Reading a nanobody interface on an MpsC family protein

Target, a Na-translocating system MpsC family protein from Janibacter melonis: MSATTGDRPVPAPAHRASPRPLGEWKQEILRVYNQVNKEVAGLGVTRQRVHVEDDHLLVVATHHRLPALATITAADPSLGRRADVAVIDAGKALLRARLVDELGIGVLSVLKDYDPVAEVAATVVLLGAPLPVTGRGASRGPDDTVVGTPPMC

Starting nanobody: QVQLVESGGGLVQPGGSLRLSCAASGFTEDIYLMAWFRQAPGKEREGVSWLYVDDGSPTYVDSVKDRFTISRHNANNTVYLQMNMLKPEDTAIYYCAADDFNTNFYDPGSYRYWGQGTQVTVSS

Modelled complex:
């Protein structure tokens, strides 16, 4: 991947983690995401899901807005907006750190936005390489081994 | 709005096999995660296996990894649990559960939709 504005390609950080089943990856990523949200926002997520692709993770989650931000916004909408962004940025930084430190995931970038009216967040974690997955390509391989593949997918 | 119906339970000898089914109906397009839980007499309901609907990836608790297989039949929204090499300690009521999000997949309280349960008894 390369940027269009003169930026050089970002080096792909290596994953330090051992291979795991994809379902185990999803469960651990969501555990970390929820813990980060508790630490930053004081409350865990109300709902979350993760989609794992070769070059990114997508987490869609709902969580309540910090009550203080609603108060600030009522008094000063411009300051409320800036405070929302600061919370997003803190969450992105902590999420990156926890994915690297706890799960051994090589992270290129974290992109996030939060809609305080709908109370929905979308987070994209960009990867330089696919997560190491045991049984990757669990569809039929050359040796005809199939593990955990749904029969009708 | 989603209904889950389990079947396939029964009495089997140790070392035997059973295949549980969970038929889902209603607005099943919202389902992200389907799971099997079980409850042995005198114990709390515990997770056994999970299937992520979006990519078909499965997960298992360690005690069943080499013996149980979760799978899905796309045409009729049925999830299966193939249980092989059954042991007396697998005796329990098995429940199918589903949710459109995964807040805490281990916690039965996180699931919105539940089946009625099907009894599995492993006895000589």
């Amino acid at each position: 991947m390369s940027a269009t504005t003169g930026d050089r390609p970002v080096p792909a950080p290596a994953h330090r983690a051992s291979p795991r089943p994809l379902g185990e990856w999803k469960q651990e990523i969501l555990r970390v995401y929820n813990q980060v949200n508790k630490e930053v926002a004081g409350l865990g997520v109300t709902r979350q899901r993760v989609h794992v692709e070769d070059d990114h993770l997508l987490v869609v989650a709902t969580h309540h807005r910090l009550p203080a931000l609603a108060t600030i916004t009522a008094a000063d909408p411009s300051l409320g907006r800036r405070a929302d962004v600061a919370v997003i940025d803190a969450g992105k930084a902590l999420l990156r750190a926890r994915l690297v430190d706890e799960l051994g995931i090589g992270v290129l970038s974290v992109l996030k936005d939060y809609d305080p009216v709908a109370e929905v967040a979308a987070t994209v974690v960009l990867l330089g390489a696919p997560l190491p997955v045991t049984g990757r390509g669990a569809s039929r391989g050359p040796d005809d081994t199939v593990v955990g593949t749904p029969p009708m997918c | 709005q989603v209904q889950l119906v389990e079947s396939g339970g029964g009495l089997v000898q140790p070392g035997g096999s059973l295949r549980l089914s969970c038929a889902a109906s209603g607005f099943t397009e919202d389902i992200y995660l389907m799971a099997w839980f079980r409850q042995a007499p005198g114990k709390e309901r515990e997770g056994v296996s999970w299937l992520y609907v979006d990519d078909g990836s499965p997960t298992y608790v360690d005690s069943v990894k080499d013996r149980f297989t979760i799978s899905r039949h796309n045409a009729n929204n049925t999830v299966y649990l193939q249980m092989n090499m059954l042991k007396p300690e697998d005796t329990a009521i098995y429940y199918c559960a589903a949710d459109d999000f995964n807040t805490n997949f281990y916690d039965p309280g996180s699931y919105r939709y539940w089946g009625q349960g099907t009894q599995v008894t492993v006895s000589s």

The site spans a target helix (L22 to N34), strand residues T46 to H51 and V60, and nearby loops. Numbering runs sequentially along each chain, not by an antibody scheme. All structures here are modeled, so treat every effect on binding as a prediction rather than a measurement. Each candidate is compared with the working design, the best so far.

1. G56D changes a binder CDR2 glycine that has no steady target contact. Is its effect on affinity positive, negative or null? Prediction: Positive, most likely. D56 rests against target V146, and the pose shifts, letting binder T59 hydrogen-bond to target Q27. The gain may come from repositioning the loop as much as from the aspartate's own contact. G56D joins the working design.

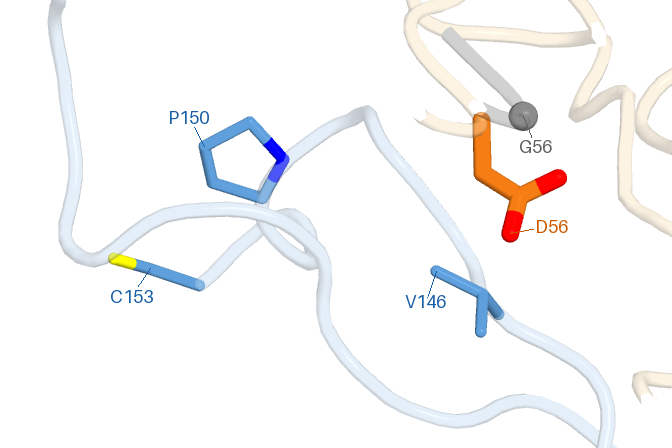
G56D near target V146, P150 and C153, with the old side chain in gray, the new in orange and target residues in blue. Throughout, dashed lines are the polar contacts of just the one model drawn; some don't hold up in repeat predictions, and the text doesn't count them.

2. Y52F, N102I and T103V come together. Binder Y52 in CDR2 lies against target G23, K26 and Q27; in CDR3, N102 and T103 hydrogen-bond through their backbones to target Q48, and T103 also bonds to the backbone of target T46. Does this variant strengthen or weaken binding? Prediction: It is expected to strengthen it. F52 keeps the helix contacts, the Q48 bonds survive, and V103 trades its hydrogen bond to T46 for packing on target V45 and T46. Less polar side chains may be easier to bury here, though no single change can be credited. All three are kept.

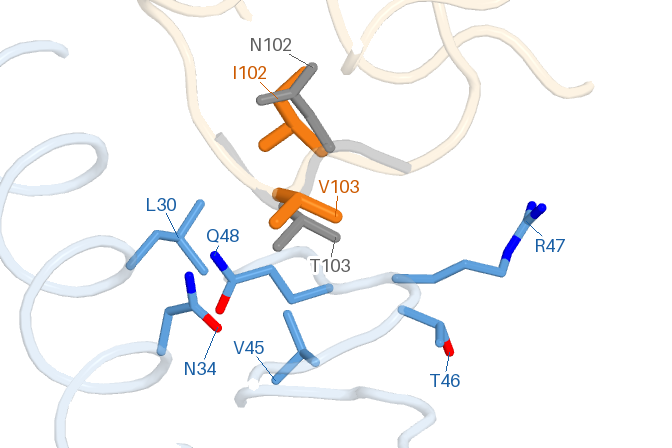
T103V and N102I with target L30, V45, T46 and Q48.

3. F52W enlarges the binder ring lying on target G23, K26 and Q27. Is the binder improved? Prediction: It appears not; modeled binding worsens sharply. W52 reaches target L30 but leaves Q27, the pose shifts, and binder T59 stops packing on the helix. The larger ring probably pushes CDR2 out of place. F52 stays.

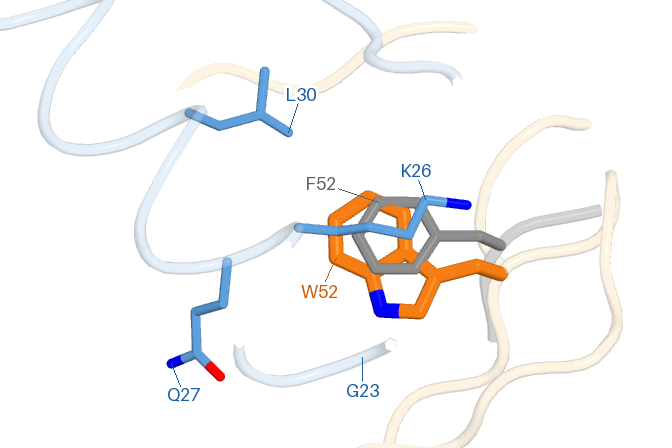
F52W with target G23, K26, Q27 and L30.

4. S57T adds a methyl group to a binder CDR2 serine that touches target L22. How would binding shift? Prediction: It would likely weaken. T57 still touches L22, but binder T59 loses target E24. A branched side chain may disturb the loop, although the contacts explain little. S57 stays.

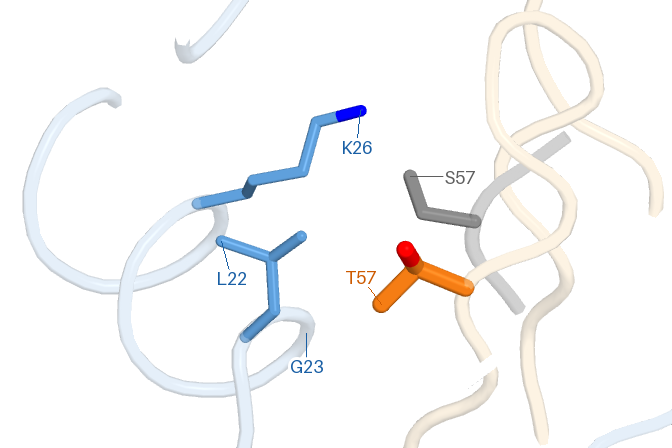
S57T with target L22, G23 and K26.

5. F105G removes a binder CDR3 ring that covers target Q27 and L30. Would you rate it positive, negative or null for affinity? Prediction: Negative, most likely. G105 makes no steady contact, and in the shifted pose binder F52 and T59 lose some of their helix contacts. The ring probably both covers the helix and steadies its neighbors. F105 stays.

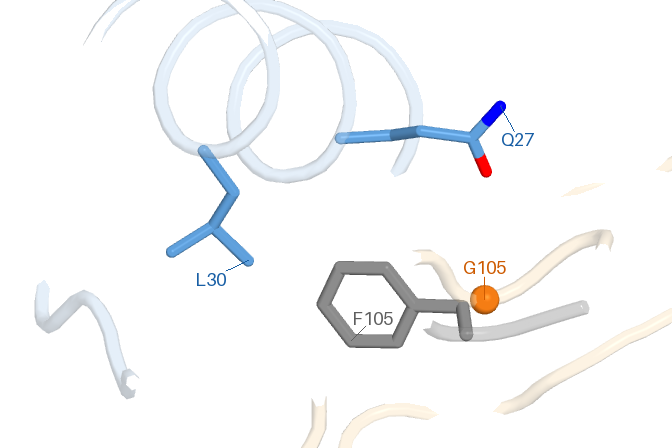
F105G with target Q27 and L30.

6. D100P and F101W change adjacent binder CDR3 residues. D100 forms a salt bridge with target R47 and a backbone hydrogen bond to R49; F101 lies across target R47, Q48, R49 and V60. Is binding strengthened or weakened? Prediction: The variant is expected to bind more strongly. P100 gives up the salt bridge but keeps the backbone bond, while W101 covers the same residues as F101. Proline may stiffen the loop and tryptophan may bury more surface, but their effects cannot be separated. Both are kept.

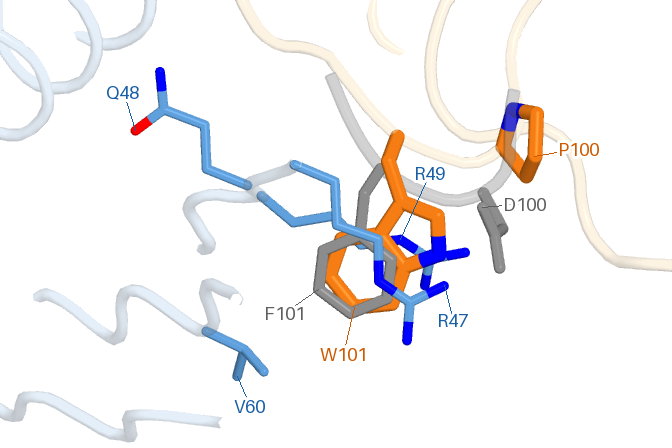
F101W and D100P with target R47, Q48, R49 and V60.

7. S57H and P58S alter binder CDR2, where S57 touches target L22 and P58 grazes G23 and E24. Do they improve the binder? Prediction: It appears not; computed binding is far worse. H57 still meets L22 and S58 grazes G23, but the pose moves and binder T59 loses its hydrogen bond to target Q27. Added bulk at 57, lost rigidity at 58, or both could be responsible. Neither is kept.

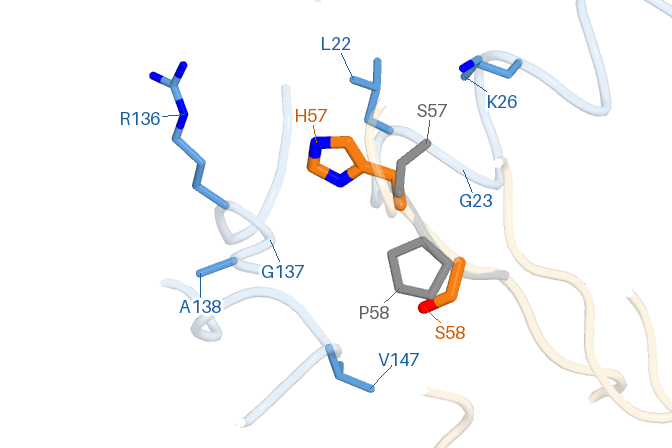
S57H and P58S with target L22, G23, K26 and A138.

8. F105W enlarges the binder ring over target Q27 and L30. What would happen to binding? Prediction: It would probably strengthen. W105 packs on Q27 and hydrogen-bonds to its backbone, which a phenylalanine side chain cannot do. Binder F52 and I102 now cover target L30, and binder N104 bonds to target N34. The indole's combination of a broad face and a donor likely suits this spot. F105W is kept.

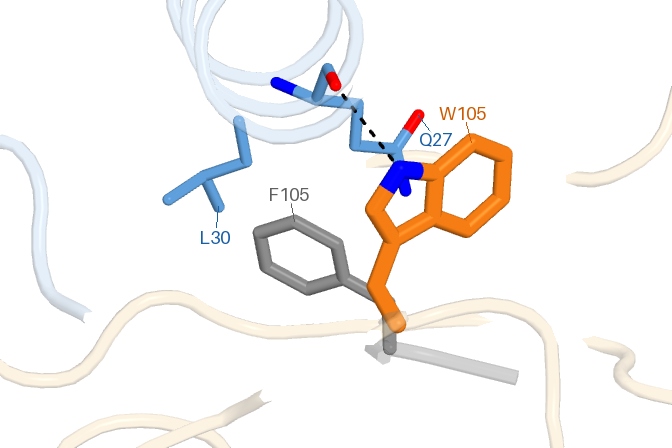
F105W with target Q27 and L30.

9. P58T replaces a binder proline that only brushes target G23. Is that positive, negative or null for affinity? Prediction: Null, most likely. The pose shifts, yet T58 merely skims target P21 and G23, so this position probably contributes little directly. P58 stays.

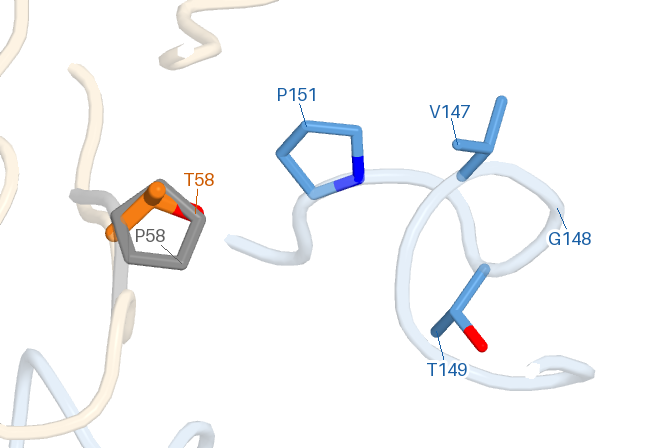
P58T with target V147, G148, T149 and P151.

10. F52W, D54E and P58I all fall in binder CDR2. F52 contacts target G23, K26, Q27 and L30; D54 forms a salt bridge with K26 and a hydrogen bond to H51; P58 brushes G23. Does the variant strengthen or weaken binding? Prediction: It is expected to weaken it. W52 loses L30, E54 keeps H51 but loses the salt bridge, and I58 meets target G137. Tryptophan at 52 already fared poorly alone, and the longer acid may add to the cost. None is kept.

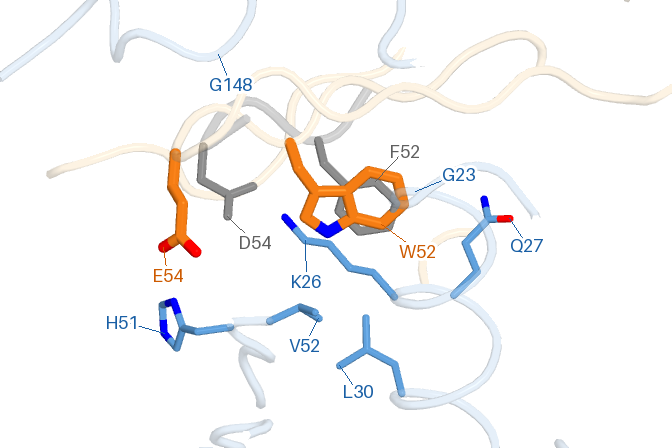
F52W and D54E with target G23, K26, Q27, L30 and H51.

11. R112N removes a positive charge in binder CDR3 that sits near target R47, also positive. Is the binder improved? Prediction: It appears not; modeled binding hardly changes. N112 has no steady contact, the pose shifts, and binder I102 loses target L30. The repulsion may be mild, or its relief may be offset by that loss. R112 stays.

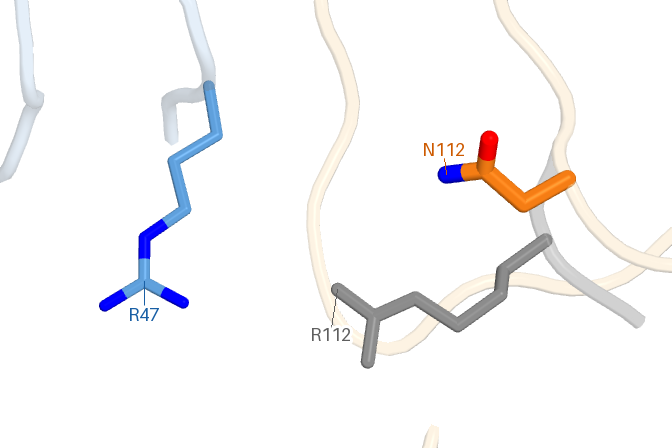
R112N with target R47.

12. D55E, W101E and I102H come together. Binder D55 forms a salt bridge with target K26, W101 covers R47 to R49 and V60, and I102 touches L30 while pairing backbones with Q48. How would binding shift? Prediction: It would likely weaken greatly. No reliable pose emerges, so new contacts cannot be described. Exchanging a broad ring for a charge is a plausible cause, even beside arginines, but it is not tested alone. None is kept.

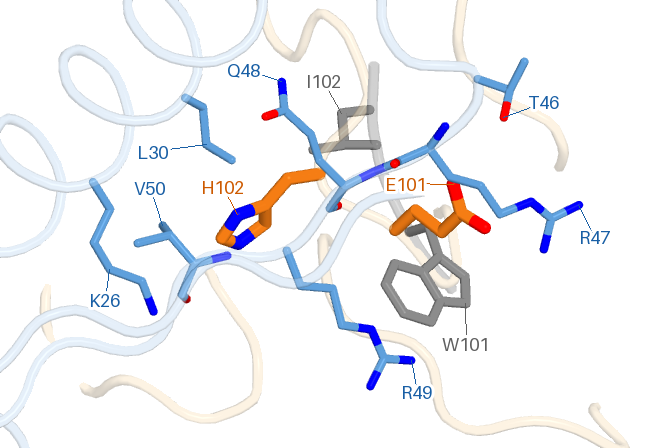
I102H and W101E, laid onto the earlier design's pose, with target L30, R47, Q48 and R49.

13. F52E puts an acid in place of the binder ring on target G23, K26, Q27 and L30. Would you rate it positive, negative or null? Prediction: Strongly negative, most likely. The modeled complex has no dependable arrangement. Although K26 offers an opposite charge, this patch seems to need a flat, uncharged ring. F52 stays.

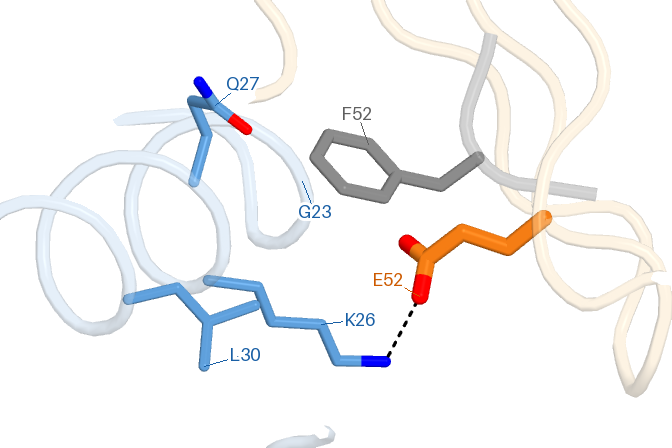
F52E with target G23, K26, Q27 and L30.

14. I102T makes a binder residue smaller and more polar where it touches target L30 and pairs backbones with Q48. Is binding strengthened or weakened? Prediction: Neither; computed binding stays about the same. T102 retains both interactions and also packs on Q48, suggesting that the backbone bond matters more than a strongly hydrophobic side chain. I102 stays.

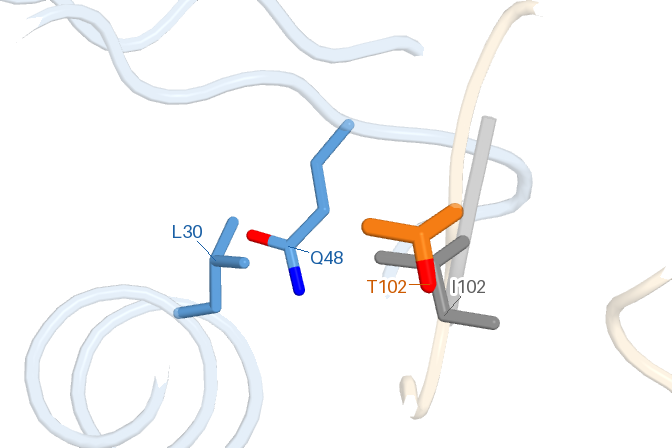
I102T with target L30 and Q48.

15. D54S and R112K change the binder aspartate that engages target K26 and H51 and the binder arginine near target R47. Do they improve the binder? Prediction: It appears not; modeled binding worsens. S54 only grazes K26 and H51, and K112 makes no steady contact. Since R112N made little difference, losing the aspartate's interactions is the likelier cause, though it is not isolated. Neither is kept.

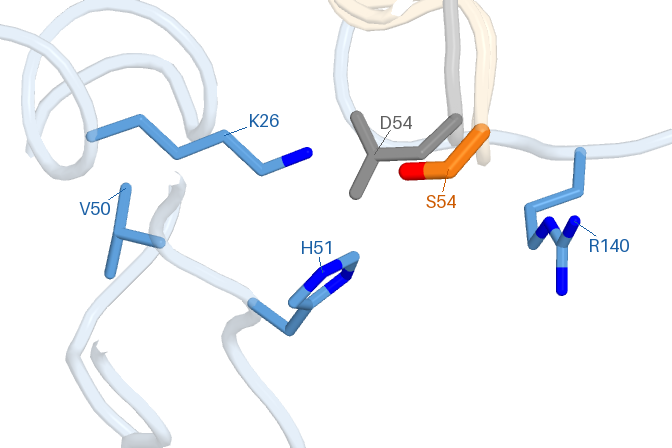
D54S with target K26, V50 and H51.

The best design overall is candidate 8, carrying Y52F, G56D, D100P, F101W, N102I, T103V and F105W. It is predicted to bind far better than the starting nanobody, with a confidently modeled interface.

Final nanobody: QVQLVESGGGLVQPGGSLRLSCAASGFTEDIYLMAWFRQAPGKEREGVSWLFVDDDSPTYVDSVKDRFTISRHNANNTVYLQMNMLKPEDTAIYYCAADPWIVNWYDPGSYRYWGQGTQVTVSS

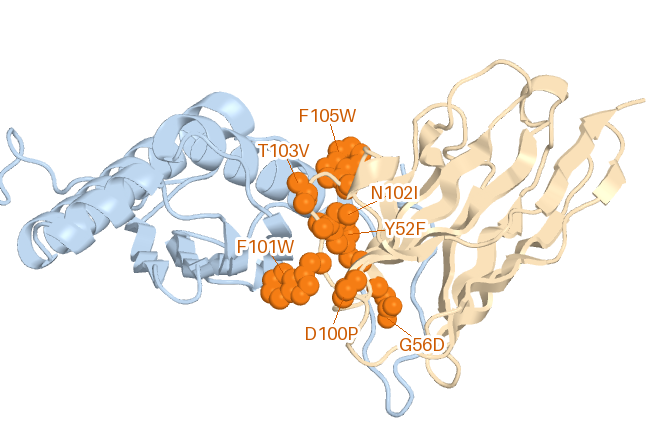
The whole final complex, with the target in pale blue, the binder in pale orange and side chains that differ from the start as orange spheres.

On the target helix, the predictions favor aromatic cover: phenylalanine at binder 52 over G23, K26, Q27 and L30, and tryptophan at binder 105, hydrogen-bonded to the Q27 backbone. Around these they favor aspartate at binder 54 for target K26 and H51, aspartate at 56 near target V146, and a small serine at 57. Binder D55 and T59 add polar contacts to the helix.

Along the target strand, they favor backbone hydrogen bonds from binder 100, 102 and 103 to target R49 and Q48, with a broad ring at binder 101 over R47 to R49 and V60. Proline at 100 and valine at 103 fit this arrangement, and 102 accepts isoleucine or threonine.

The predictions argue against tryptophan or an acid at binder 52, extra bulk at 57 and stripping the ring from 105. Less certainly, they also discourage replacing D54 or putting an acid at 101.